Researcher: The target is a K Homology domain-containing protein from Sulfolobaceae: MYITVPDDKINLVKSILGRLEEISNTKIEFDEKTKSIRVIPKDNNAYEAMKVVSVIKAIGVGFDVDEAMKLMRDDYVLDIIDLKDSTNGPEDMKRIKGRIIGEKGKTKKIIQEYTGVNIIITDHYVGILGTIEQADIAKRAIEMLIKGKEHSTVYKYLDKAERELSLFNVNRALKEGLDNT

The starting minibinder is: LNIDPSTPEGRRILRRALELAKEAYGEAETIERDQPSLATPEAAREDKEALTGAIQELERLLA

The two are predicted to dock like this:
Amino acid sequence: MYITVPDDKINLVKSILGRLEEISNTKIEFDEKTKSIRVIPKDNNAYEAMKVVSVIKAIGVGFDVDEAMKLMRDDYVLDIIDLKDSTNGPEDMKRIKGRIIGEKGKTKKIIQEYTGVNIIITDHYVGILGTIEQADIAKRAIEMLIKGKEHSTVYKYLDKAERELSLFNVNRALKEGLDNT
Amino acid sequence: LNIDPSTPEGRRILRRALELAKEAYGEAETIERDQPSLATPEAAREDKEALTGAIQELERLLA
């Protein structure tokens, strides 16, 4: 599997390749000339290789090492929204990014606080890192903003979804506590 | 991959893993077709073979 990262992320990625190979039982090759990374899946390690690629992608979009390394867990995901798929040129892109960030970063902060995800916004991408459930809620909130929903409507959705997620986690913990194994 | 397919949580993780495997397979097909400057067709075919095996196992667990 091939992946590239921005030049300013190369040294950070290189610093963790040995650790990633060890815990994933994969082969990772770095080409200094082309600044490209190849994660080599094996027949029984393809899923582990996909998680390694997600870690490298997360660092590439601007997540720190501790955040990105959570993607080695089966319940953590990285979602990347390509804003070019939902926008009609640079002015529309700027407008949509402004809606997602919000005034003084308020909207981004609210999404992160309600869901527990980490969000990175680049020129072209929105990166969402969290559990499967957290990322689904955050992705939906961001999609509503892209479609032009009022921020008040999005915040009401997040409030409802946070309560539902809290109930889901309590019910799962009760079920696990009742498990005799 | 030791995820219990009989639990709702296990099935959700397996479905997400299947989505990711299919996306990676599609990326390998694109690399094989378009041959961007650093990727080789042979490497892309190897990736597709490994991902085919992973996809088949995930589909079996989710059946």
């Amino acid at each position: 599997m091939y992946i590239t990262v921005p030049d300013d992320k190369i040294n950070l990625v290189k610093s963790i390749l040995g650790r990633l190979e060890e815990i994933s039982n994969t082969k990772i090759e770095f080409d200094e000339k082309t600044k490209s990374i190849r994660v080599i899946p094996k027949d029984n390690n393809a899923y582990e290789a996909m998680k390694v690629v997600s870690v490298i992608k997360a660092i590439g979009v601007g997540f720190d090492v501790d955040e990105a390394m959570k993607l080695m867990r089966d319940d953590y995901v990285l979602d990347i929204i390509d804003l070019k798929d939902s926008t009609n040129g640079p002015e529309d892109m700027k407008r949509i990014k402004g809606r997602i960030i919000g005034e003084k970063g308020k909207t981004k902060k609210i999404i992160q606080e309600y869901t527990g995800v980490n969000i990175i916004i680049t020129d072209h991408y929105v990166g969402i890192l969290g559990t499967i459930e957290q990322a689904d809620i955050a992705k939906r909130a961001i999609e509503m903003l892209i479609k032009g929903k009022e921020h008040s409507t999005v915040y009401k959705y997040l409030d409802k979804a946070e309560r539902e997620l809290s109930l889901f986690n309590v019910n799962r913990a009760l079920k696990e506590g009742l498990d005799n194994t | 991959l030791n995820i219990d397919p009989s639990t709702p949580e296990g099935r959700r993780i397996l479905r997400r893993a299947l989505e990711l495997a299919k996306e990676a397979y599609g990326e390998a097909e694109t690399i094989e077709r378009d041959q961007p400057s650093l990727a080789t067709p042979e490497a892309a075919r190897e990736d597709k073979e490994a991902l085919t095996g992973a996809i088949q196992e995930l589909e079996r667990l989710l059946a």

Modeller: All structures and binding outcomes here are computed predictions, not measurements.

Researcher: Binder A44, in helix 2, has no steady target contact. Does A44I favour or disfavour binding?

Modeller: It strongly favours predicted binding, and this mutant becomes the baseline. I44 packs against target Y2, so the larger, branched side chain probably buries aromatic surface that alanine cannot reach.

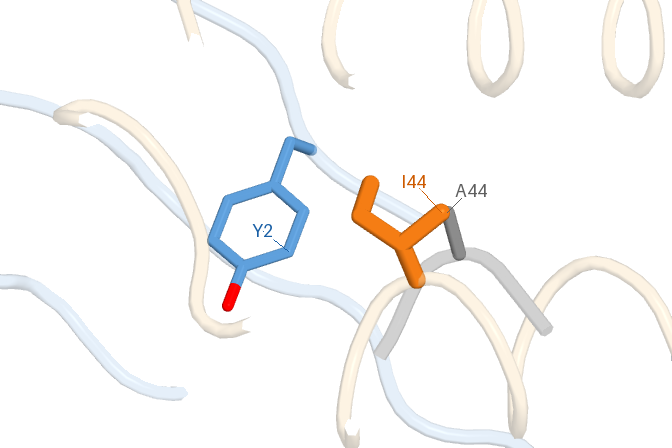
A44I beside target Y2, with the old side chain gray, the new one orange and target residues blue. Dashes in these pictures mark polar contacts in a single prediction; the text follows the consensus of the predictions, so the two can differ.

Researcher: Binder L1, in a loop, touches target Y47, while L58 in helix 2 has no steady partner. Does L1M+L58F make the binder stick better?

Modeller: Yes, predicted binding improves, and both edits carry forward. Binder M1 and F58 both rest against target Y47, although the I44 contact with target Y2 is lost. Fuller coverage of Y47 may help, but neither edit can be credited alone.

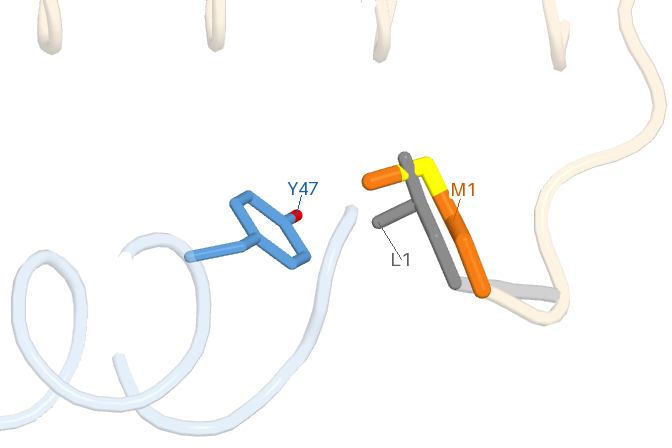
L1M beside target Y47.

Researcher: Binder A24, in helix 1, has no steady contact. A43, in helix 2, touches target Y2 and hydrogen-bonds through its backbone to target R38. Is A24L+A43T stronger or weaker?

Modeller: Stronger in the predictions, making it the baseline. L24 meets target M50 and V53. T43 keeps the old contacts, hydrogen-bonds to Y2 and leans on R38. Binder R16 and E23 gain salt bridges to target D136 and K57 respectively, though R16 loses a hydrogen bond. Either the hydrophobic packing or the polar additions could be responsible.

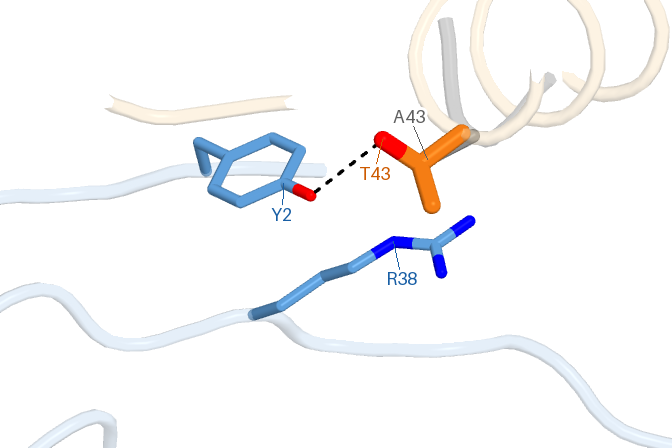
A43T with target Y2 and R38.

Researcher: In helix 1, binder R16 lies against target V77 and I132 and forms salt bridges with D79 and D136. Binder E27 pairs with target K57. True or false: R16L+E27I changes binding very little.

Modeller: False; predicted binding deteriorates, so the baseline stays. L16 retains only target V77, and I27 touches target Y2. Both positions lose their salt bridges, as does binder E9 with target R172. The hydrophobic replacements probably cannot repay the lost charge pairing.

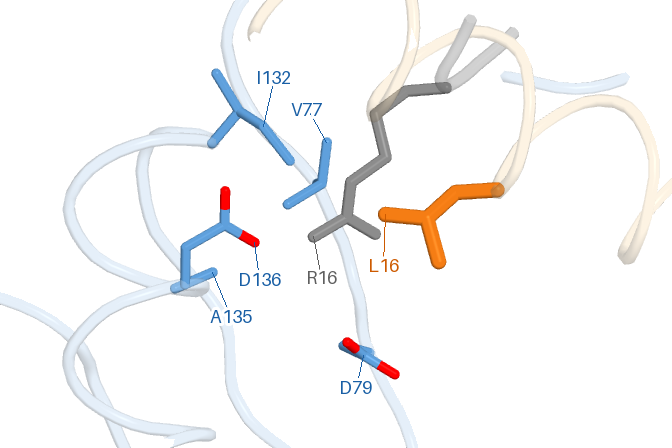
R16L with target V77, D79, I132 and D136.

Researcher: Binder I13, in helix 1, contacts target D74 and I132, and binder loop residue L38 touches target T34. Is I13H+L38Q an improvement?

Modeller: No, it is a predicted step backward and is dropped. H13 keeps target I132 but trades D74 for D75, while Q38 shifts to target S36. Both edits put polar groups in place of hydrocarbon, which may make burial less favourable.

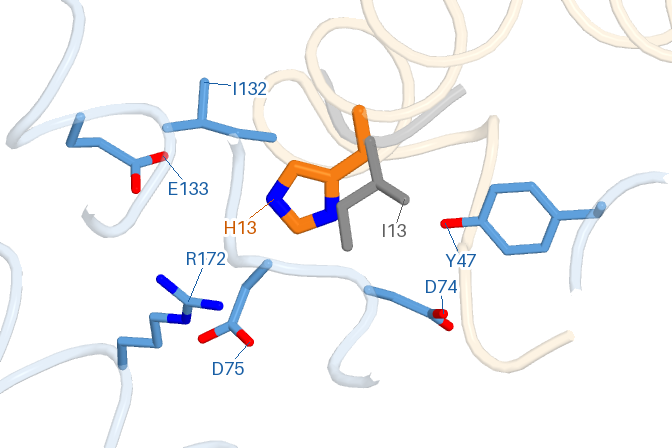
I13H with target D74, D75 and I132.

Researcher: Binder loop residue I3 touches target Y47 and D74. Binder D47, in helix 2, rests on target M1, hydrogen-bonds to its backbone and forms a salt bridge with target R38. What is your verdict on I3F+D47F?

Modeller: Unfavourable; modelled binding goes down, and neither edit stays. F3 keeps the same partners. F47 lies against target M1, Y2 and R38 without the aspartate's polar bonds, and binder T43 loses its hydrogen bond to Y2. Those losses may outweigh the added packing.

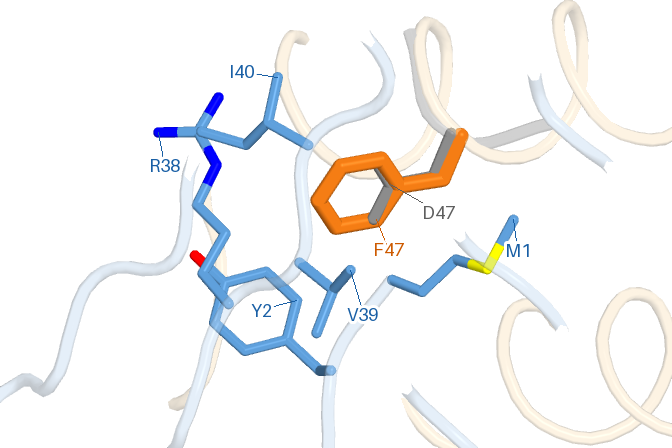
D47F with target M1, Y2 and R38.

Researcher: Binder R12, in helix 1, pairs with target E133, and binder loop residue A39 touches target Y2. Does R12K+A39W favour or disfavour binding?

Modeller: It is predicted to do neither, so the baseline stands. K12 preserves the salt bridge, W39 still touches Y2, and binder L38 gains a backbone hydrogen bond to that tyrosine. Either positive side chain seems adequate, and the tryptophan brings no evident benefit.

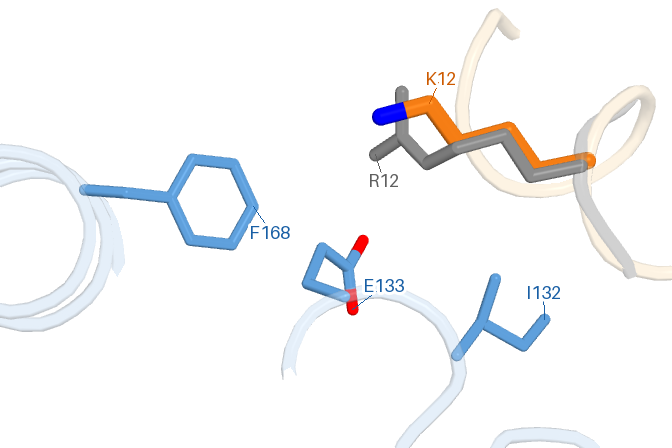
R12K with target I132, E133 and F168.

Researcher: Take binder I3 again, against target Y47 and D74, and binder D47, bonded to target M1 and R38. Does I3K+D47L improve binding?

Modeller: No, predicted binding is far worse, and the mutant is set aside. K3 keeps only target Y47, and L47 merely rests on target M1. The binder's own M1 also leaves target Y47. Losing polar bonds at 47 while loosening the N-terminal loop plausibly compounds the damage.

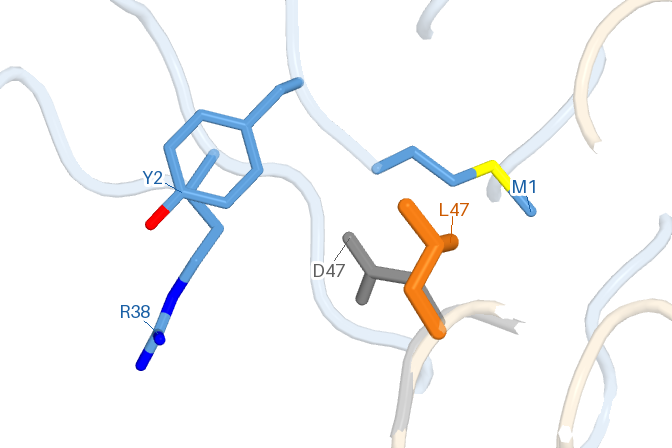
D47L with target M1, Y2 and R38.

Researcher: Binder F58 now sits against target Y47 and M50. Would the reversal F58L be stronger or weaker?

Modeller: Neither; predicted binding is comparable, and F58 stays. L58 has no steady target contact, so the ring's packing appears dispensable in this baseline. That does not establish which edit drives the gain from L1M+L58F.

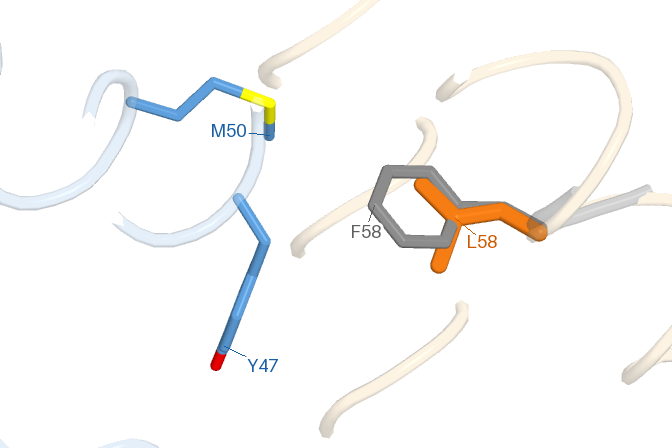
F58L with target Y47 and M50.

Researcher: Binder E27 forms a salt bridge with target K57. True or false: E27D changes binding very little.

Modeller: True, according to the predictions, and E27 is retained. The shorter aspartate still pairs with K57, probably because the flexible lysine can accommodate either length of acid.

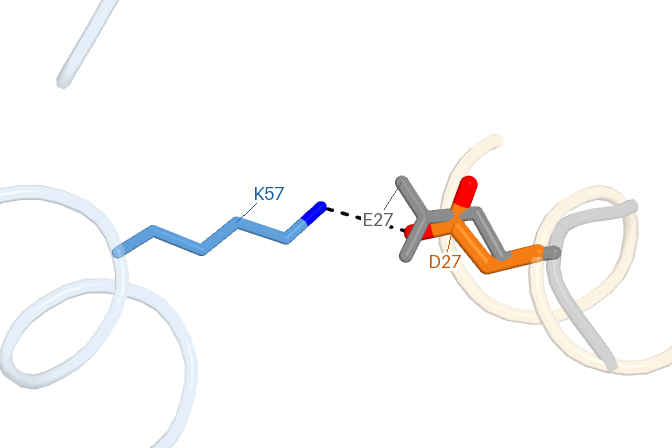
E27D beside target K57.

Researcher: D47Q alone replaces the binder aspartate that bonds to target R38 and the backbone of target M1. Is it an improvement over the baseline?

Modeller: No, computed binding steps backward, so D47 remains. Q47 touches target M1 and hydrogen-bonds to the backbone of target Y2, but the R38 salt bridge disappears, along with binder T43's backbone bond to R38. Since polar glutamine also falls short, aspartate's charge and compact shape probably matter, consistent with the phenylalanine and leucine mutants.

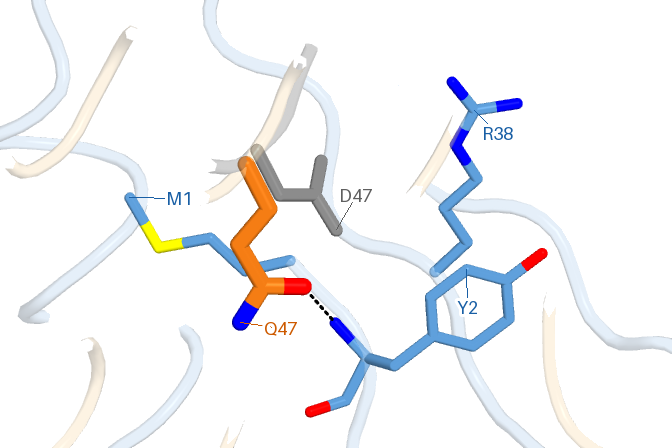
D47Q with target M1, Y2 and R38.

Researcher: Binder L24 contacts target M50 and V53, and binder L51, in helix 2, contacts target M1 and M50. What verdict would you give L24I+L51W?

Modeller: Strongly unfavourable; predicted binding falls sharply, and both leucines stay. I24 adds target M1, and W51 adds target P41, A46 and A49. However, binder A21 loses target M50, and binder E23 loses target K57. The bulky indole or the branching of isoleucine may disturb how the helices sit, despite touching more residues.

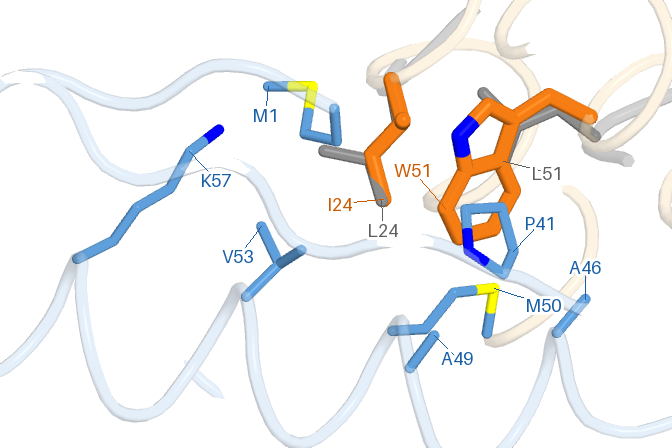
L24I+L51W with target M1, P41, A46, A49, M50 and V53.

Researcher: Binder L20, in helix 1, touches target M50, and binder E46, in helix 2, pairs with target R38. Does L20F+E46K favour or disfavour binding?

Modeller: Neither, as modelled, so the baseline holds. F20 extends across target M50, S54 and K57, while K46 only grazes R38. Extra packing might offset the lost salt bridge, or both changes might matter little.

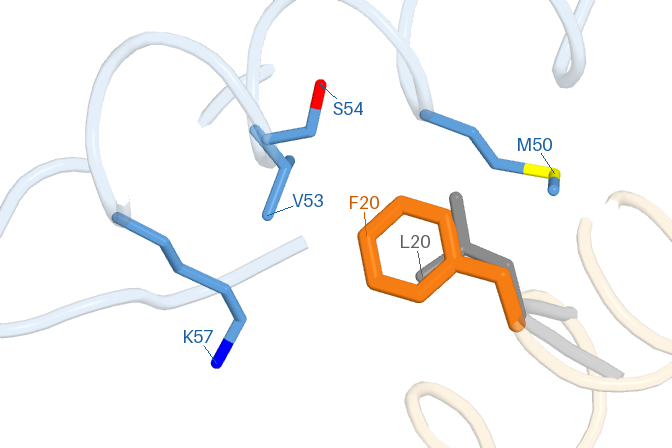
L20F with target M50, V53, S54 and K57.

Researcher: The binder's M1 lies against target Y47. Does M1H make it stick better?

Modeller: No, predicted binding stays roughly where it is, and methionine is kept. H1 leaves Y47 and just brushes target E48, suggesting that this terminal contact contributes little.

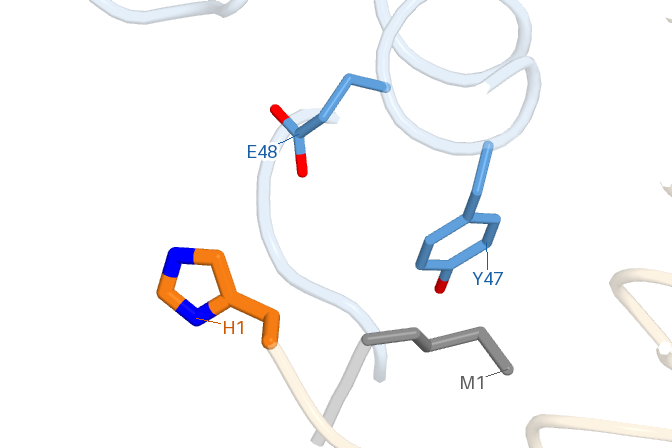
M1H with target Y47 and E48.

Researcher: Binder E9, in helix 1, pairs with target R172 but sits near the like charge of target D75. Binder T43 packs and hydrogen-bonds with target Y2 and R38. Is E9Q+T43A stronger or weaker?

Modeller: Neither; expected binding is comparable, and the baseline is unchanged. Q9 only skims target D75 and E133, shedding both an attraction and a repulsion, which may cancel. A43 keeps the Y2 packing and the backbone bond to R38. This hints that A24L matters more in A24L+A43T, though no mutant isolates it.

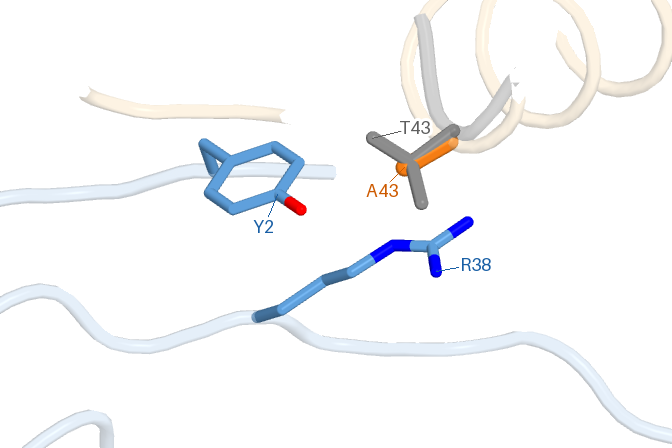
T43A with target Y2 and R38.

Researcher: Which design comes out best overall?

Modeller: The one carrying L1M+A24L+A43T+A44I+L58F. It is predicted to bind far better than the start, with a confidently modelled interface: MNIDPSTPEGRRILRRALELAKELYGEAETIERDQPSLATPETIREDKEALTGAIQEFERLLA

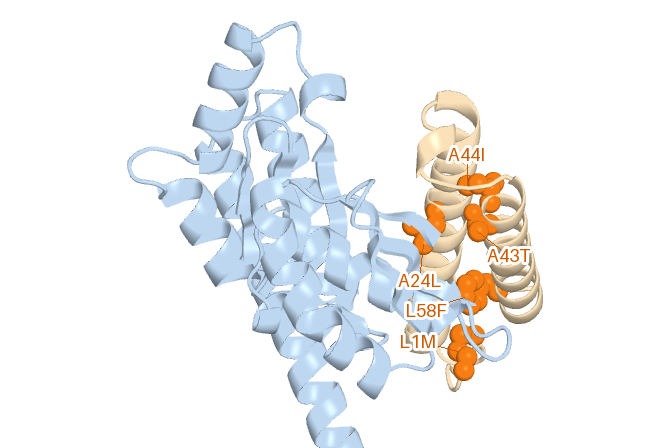
The final complex, with the target pale blue, the binder pale orange and side chains that differ from the start as orange spheres.

Researcher: What does this target want from a binder?

Modeller: The predictions favour moderately sized hydrophobic side chains flanked by matched charges. On the binder, that means leucines at 24 and 51 around target M50, and isoleucines at 3 and 13 near target D74, although this evidence comes from paired edits. Isoleucine at 44 gives the clearest single gain, but its contact with target Y2 does not persist, so contacts explain it only partly.

Among the charges, binder D47 facing target M1 and R38 has the firmest support. The predictions also favour keeping binder R16 against target D79 and D136, together with either acid at 27 for target K57. Binder positions 1 and 58 look tolerant, as do 9, 12, 20, 39, 43 and 46 in the pairs tried. The changes to avoid are neutralising 47, stripping the charges from 16 and 27 together, making 13 and 38 both polar, and combining isoleucine at 24 with tryptophan at 51.